Side-chain recognition between a minibinder and a cupin domain

The target was a cupin domain from Bacillota, a member of a family known for its compact β-barrel fold. Its site consisted of β-strands and adjoining loops, offering an exposed tyrosine, several glycines and a scattering of charged side chains. The binder was a 72-residue miniprotein with three helices.

Target sequence: MEIERRENANGGKGTIFVKRILNEEELNGKCKMFAEVTIPAGCSLGYHVHSRESETYYIVKGQGEYNDNGTTRIVNPGDRTFTPDGCGHGIANNTEEELVFMALIIPD

Starting binder sequence: GPSREERRLRRNIRNMKKGIDALKYAIKHPNSAEAKTARFRMGAEGIKKNLKKAQAVYKDLQRRLARVLAAQ

Predicted starting complex, target first:
Amino acid sequence: MEIERRENANGGKGTIFVKRILNEEELNGKCKMFAEVTIPAGCSLGYHVHSRESETYYIVKGQGEYNDNGTTRIVNPGDRTFTPDGCGHGIANNTEEELVFMALIIPD
Amino acid sequence: GPSREERRLRRNIRNMKKGIDALKYAIKHPNSAEAKTARFRMGAEGIKKNLKKAQAVYKDLQRRLARVLAAQ
């Protein structure tokens, strides 16, 4: 699987890595994305707002500082997040270990 | 009572307003801990960019709610 590098994603710090688990044909217009996201130590995925879609993270490894529509909490392996249509979110890795989560985008 | 779609739209609008208020607060109070965190997480330009998008999406949600109410 090809890994996409995103520099300063949505205004975040450093580089994140996105490995799409399903291609466009396999998504079949039913989901916009199913991907494994890796955020190295000290990097982040900047806050962004969703429209006509929702996004879920499922934390696989490491610890994240999650901005849930303006409110911050810590997320750990096994935790999941949900950002509905109209809301925003972002996630930062303020630890010394990598953060890995699955990301799922479902259209409205 | 209200339809499922009306309830969903109203919930999303309420949640979105909370996010908009947080972005507005960060702009109004640039030396606050909230503003410093926001700049760290979304970049110096990111706060206004996200607010502009959030306001546009908010107007879209309100229009959708209006259409649902008119159809009931």
């Amino acid at each position: 699987m090809e890994i996409e590098r995103r520099e300063n994603a949505n205004g975040g710090k450093g580089t994140i890595f996105v490995k799409r688990i399903l291609n466009e044909e396999e998504l079949n217009g039913k989901c916009k994305m199913f991907a494994e996201v890796t955020i190295p130590a000290g990097c982040s995925l900047g806050y962004h707002v969703h429209s006509r879609e929702s996004e879920t993270y499922y934390i696989v490894k490491g610890q994240g500082e999650y901005n849930d529509n303006g409110t911050t909490r810590i997320v750990n392996p096994g935790d999941r997040t949900f950002t509905p249509d109209g809301c925003g979110h972002g996630i930062a890795n303020n630890t010394e270990e990598e953060l890995v989560f699955m990301a799922l985008i479902i259209p409205d | 009572g209200p339809s499922r779609e009306e309830r969903r739209l109203r919930r999303n609008i309420r949640n979105m307003k909370k996010g908009i208020d947080a972005l507005k607060y960060a702009i109004k109070h640039p030396n606050s801990a909230e503003a410093k965190t926001a700049r760290f997480r979304m970049g110096a330009e990111g706060i206004k960019k996200n607010l502009k998008k959030a306001q546009a999406v908010y107007k879209d949600l309100q229009r959708r709610l209006a259409r649902v109410l008119a159809a009931q």

No binding measurements entered this study, and every structure and effect described is a prediction. Each variant carried one mutation in the binder and was compared with its parent, the best design up to that point.

The N50L variant was examined for binding to the target, and the predicted result was a loss relative to the parent. N50, in helix 3, had rested against target Y47 and formed a hydrogen bond to its backbone. Leucine is similar in size, but its side chain cannot make that bond, which may explain the loss. The variant could not be placed reliably on the target, and N50 was kept.

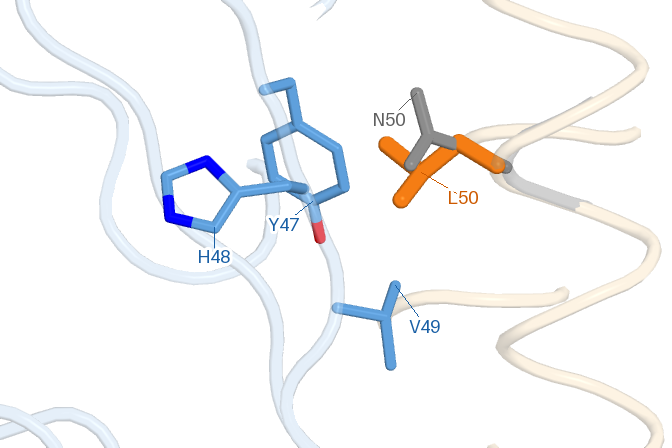
N50L laid onto the parent's pose near target Y47, H48 and V49, with the old side chain in gray, the new one in orange and target residues in blue. Only one of the repeated predictions is pictured each time, with dashes for its possible hydrogen bonds; the text follows the consensus of the predictions, so the two can differ.

Under A22W, predicted affinity for the target went up sharply. The alanine, in helix 1, had scarcely reached target G70, whereas tryptophan lay against both G70 and Y47. Binder R41 also gained a backbone-to-backbone hydrogen bond with target Y47. A glycine leaves room for a broad ring, and the indole probably filled space that the methyl group had left open. This variant became the parent.

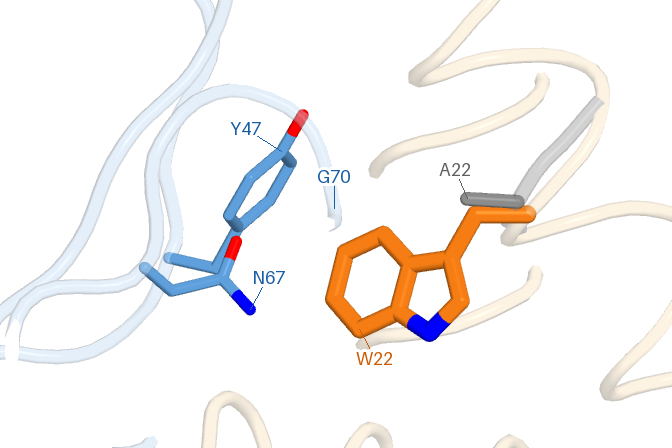
A22W with target Y47, N67 and G70.

With N12W in place, predicted binding fell steeply. N12, in helix 1, had only grazed the target loop residues P84 and D85. There may have been too little room for an indole there, but the modelled complex was too uncertain to show the cause. The asparagine stayed.

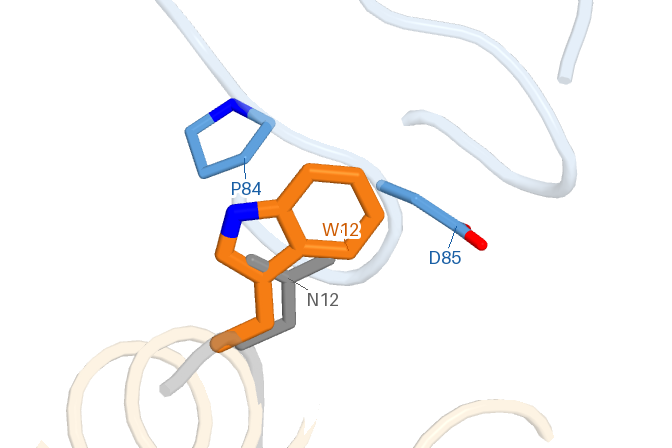
N12W with target P84 and D85.

With K53M, the computed affinity of the binder fell by a wide margin. K53, in helix 3, had leaned on target V49 and donated a hydrogen bond to its backbone. Methionine preserved only the packing, which suggested that the lysine's amino group mattered, and the mutation was discarded.

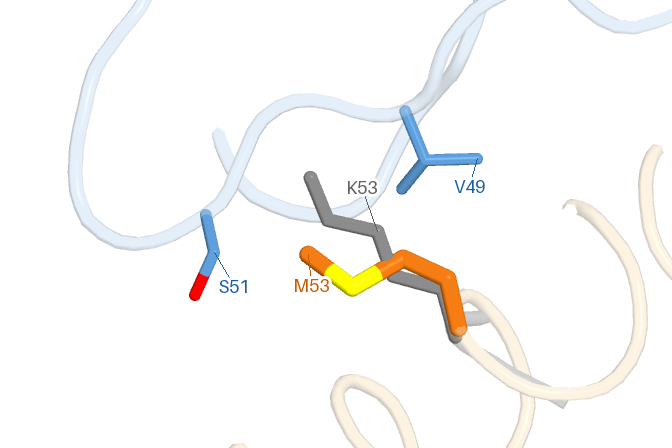
K53M with target V49 and S51.

The W22T variant was dropped, being predicted to bind far worse. A short, branched threonine could hardly span target Y47 and G70 as tryptophan had, and it is also less suited to a helix. Both explanations remained inferences, since no dependable binding geometry emerged.

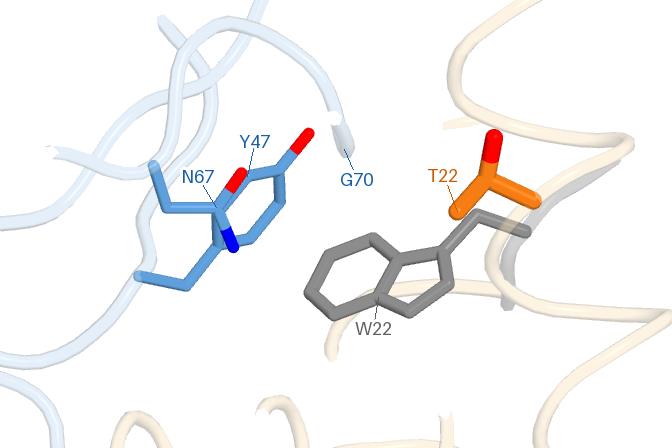
W22T with target Y47, N67 and G70.

For the D60Y variant, the predicted result was a loss of binding relative to the parent. D60, in helix 3, had formed a salt bridge with target R52, which tyrosine replaced with packing alone. One turn along the helix, binder R64 lost its salt bridge to target D85 and its packing against R52, although it also escaped that arginine's like charge. The aspartate appeared to organize this charged cluster and was retained.

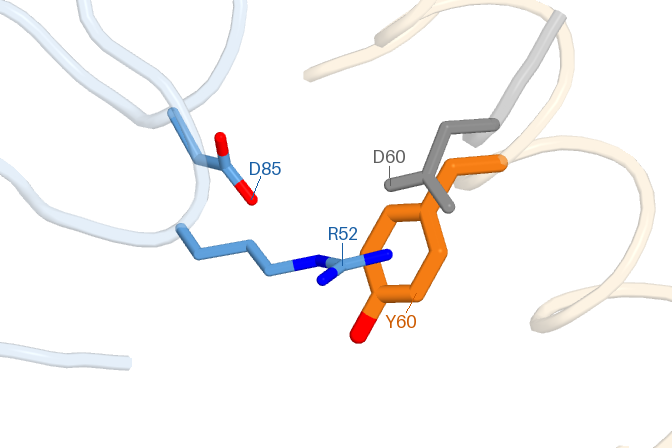
D60Y with target R52 and D85.

Under W22L, modelled affinity went down sharply. Leucine still met target G70 but no longer reached Y47. Elsewhere in helix 1, N12 gained packing against target D85 and a hydrogen bond to its backbone, while N15 settled against target C87. These additions apparently did not make up for the missing ring, and W22 remained.

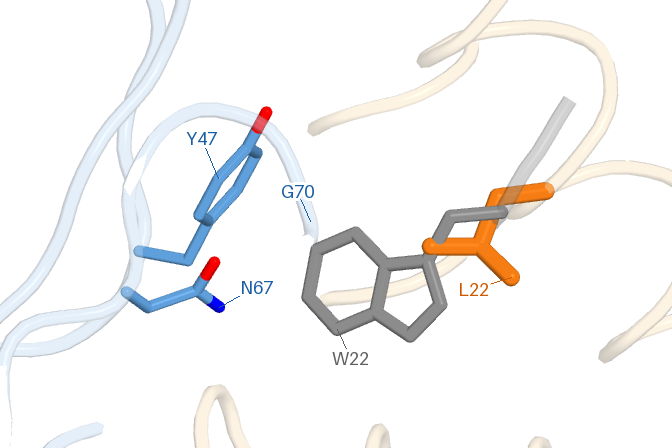
W22L with target Y47, N67 and G70.

With R41F in place, predicted binding rose greatly. R41, in helix 2, had lain against target E65 and formed a salt bridge with it. Phenylalanine gave up the ion pair, kept the backbone hydrogen bond to target Y47, and spread across target E65, N67, T72, G90 and I91. Although several of these strand residues are polar, together they seemed to offer a surface better served by nonpolar packing than by a matching charge. This variant became the parent.

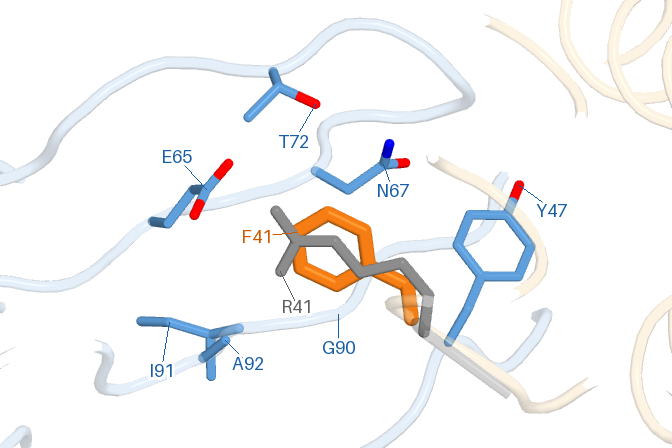
R41F with target Y47, E65, N67, T72, G90, I91 and A92.

With W22S, the predicted affinity of the binder fell. Serine lost the contact with target Y47 and only brushed G70, while binder F41 picked up target A92. The missing ring was again the likely cause, and tryptophan was kept. The penalty was milder than for threonine or leucine, but the parent now carried F41, so the three were not strictly comparable.

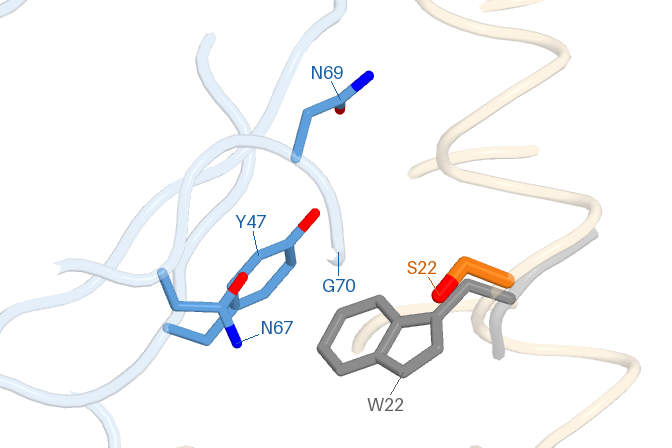
W22S with target Y47, N67, N69 and G70.

The M42E variant was set aside, with far weaker binding expected. M42, in helix 2, had nestled against target Y47. Glutamate probably paid a heavy price for bringing a charge into this packed region, although its contacts were unknown because the variant's position on the target was uncertain.

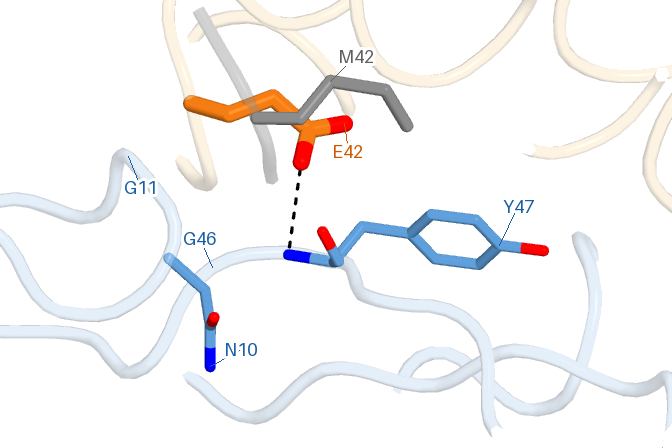
M42E with target N10, G11, G46 and Y47.

When binding was computed for the T37Y variant, the result was a loss relative to the parent. T37, in helix 2, had made only glancing contact with target N67 and T72. Tyrosine formed hydrogen bonds to target E65 and T72 and pressed against the latter, but binder F41 lost its own contact with T72. The two rings may have competed for one patch, and the threonine stayed.

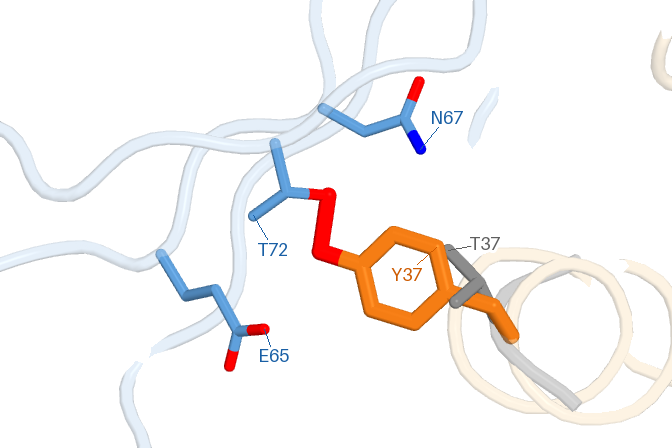
T37Y with target E65, N67 and T72.

Under M16S, predicted affinity went up. M16, in helix 1, had rested on target G86. Serine maintained that contact and added a hydrogen bond to the glycine's backbone. Because glycine leaves its main chain accessible, a short polar group plausibly suited this spot better than a long, flexible nonpolar one. This variant became the parent.

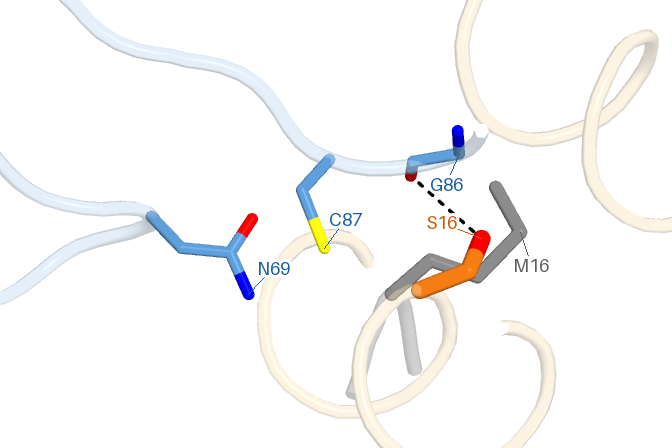
M16S with target N69, G86 and C87.

With F40W in place, modelled binding stayed about level. Either ring at this helix 2 position lay against target K13 and A92, and tryptophan added a hydrogen bond to target E65. That bond may merely have replaced one to water, and F40 was kept.

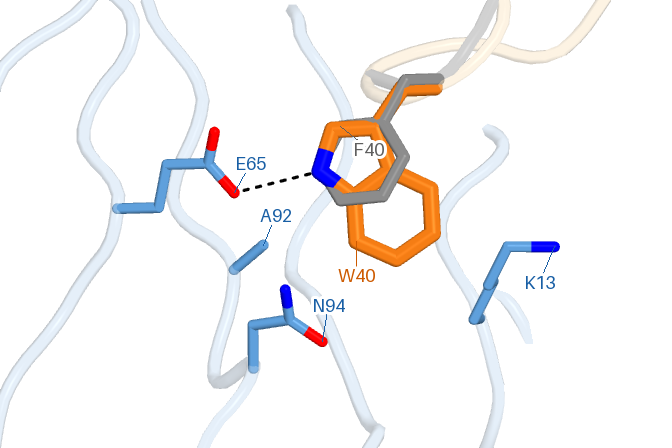
F40W with target K13, E65, A92 and N94.

With R8K, the expected affinity of the binder stayed roughly where it was. Lysine reproduced the arginine's salt bridge from helix 1 to target D108, suggesting that either positive group would serve. The parent was unchanged.

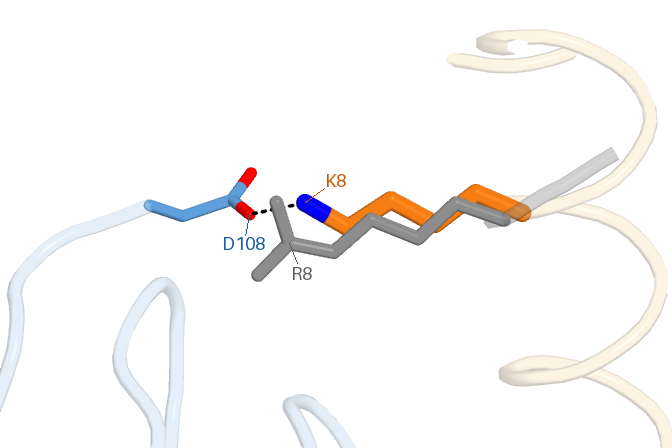
R8K with target D108.

The F41M variant brought no clear gain or loss in predicted binding. Methionine preserved the backbone hydrogen bond to target Y47 and the packing against N67, G90 and I91, while giving up E65 and T72. Nonpolar coverage of the shared patch thus seemed more important than aromaticity. F41 remained in the parent.

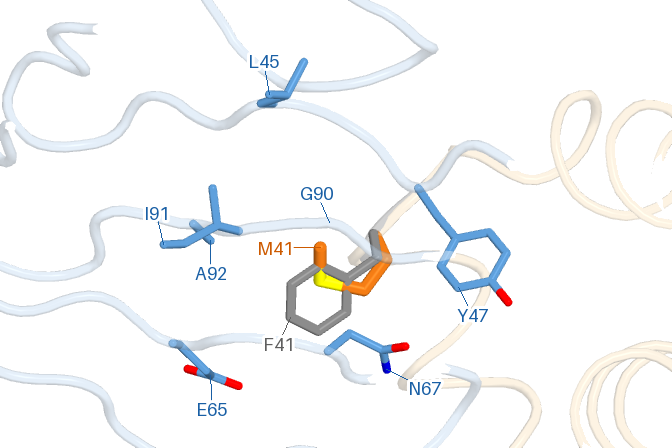
F41M with target Y47, E65, N67, G90 and I91.

For the L61E variant, the predicted result was near parity with the parent in binding. Like the leucine in helix 3, glutamate lay against target D85, but it brought two negative charges close together. The contacts did not explain why this was tolerated. L61 was retained.

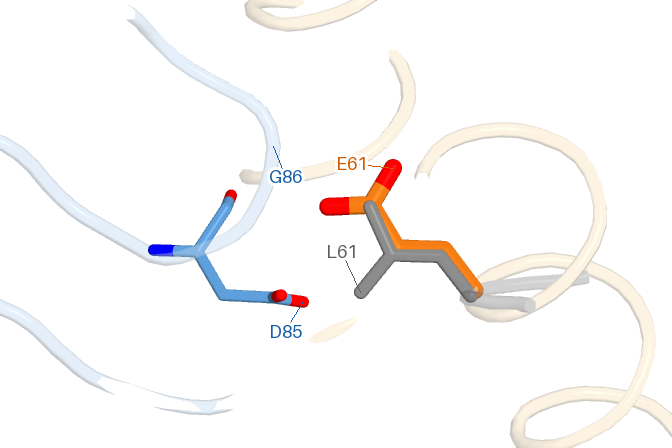
L61E with target D85 and G86.

Under W22Y, computed affinity held about steady. Tyrosine covered target Y47 and G70 as tryptophan had and added a hydrogen bond to target N67, while binder F41 gained contact with target A92. It was the only replacement tried that matched tryptophan, which pointed to a need for an aromatic ring here. The parent kept W22.

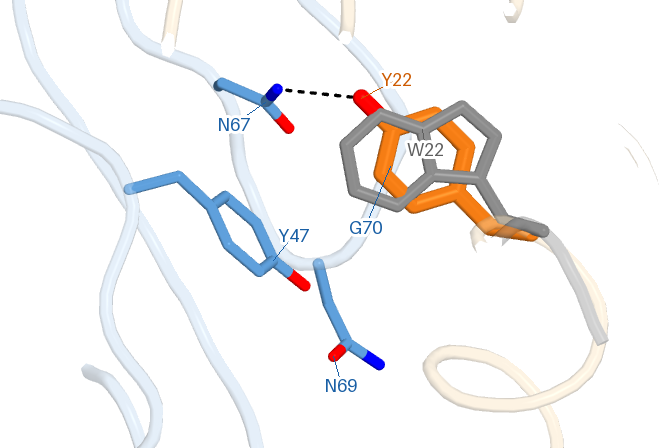
W22Y with target Y47, N67, N69 and G70.

The best design overall was M16S+A22W+R41F. It was predicted to bind far better than the starting binder, and its interface was modelled with confidence.

Final binder sequence: GPSREERRLRRNIRNSKKGIDWLKYAIKHPNSAEAKTARFFMGAEGIKKNLKKAQAVYKDLQRRLARVLAAQ

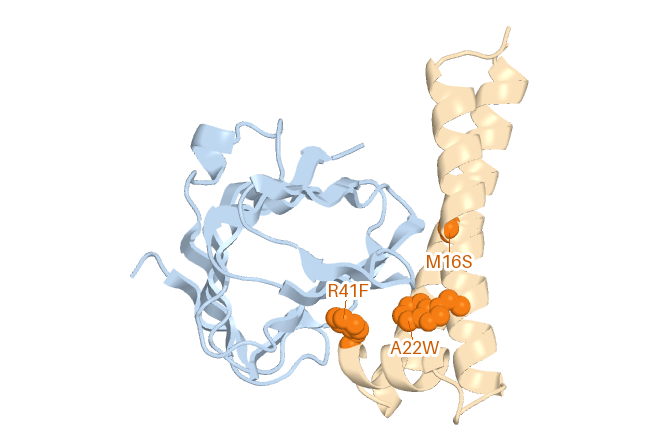
The whole final complex, with the target in pale blue, the binder in pale orange and the side chains that differ from the start as orange spheres.

Taken together, the predictions favored a binder that surrounded target Y47 with an aromatic ring at position 22, methionine at 42 and a hydrogen-bonding asparagine at 50. They favored phenylalanine or methionine at 41 to cover target N67, G90 and I91, and serine at 16 to engage the backbone of target G86. Lysine was preferred at 53, although its hydrogen bond to target V49 was absent from the final model, and aspartate at 60 paired with target R52. There was more latitude at binder positions 8, 40 and 61, which respectively accepted another positive charge, another aromatic ring and even an acid.

The changes to avoid, by the same predictions, were a nonaromatic residue at 22, an acid at 42, bulky rings at 12, 37 or 60, and nonpolar replacements at 50 or 53. An added hydrogen bond alone was no assurance of better predicted binding, and the favored designs were those that kept the packing around target Y47 and the neighboring strands intact.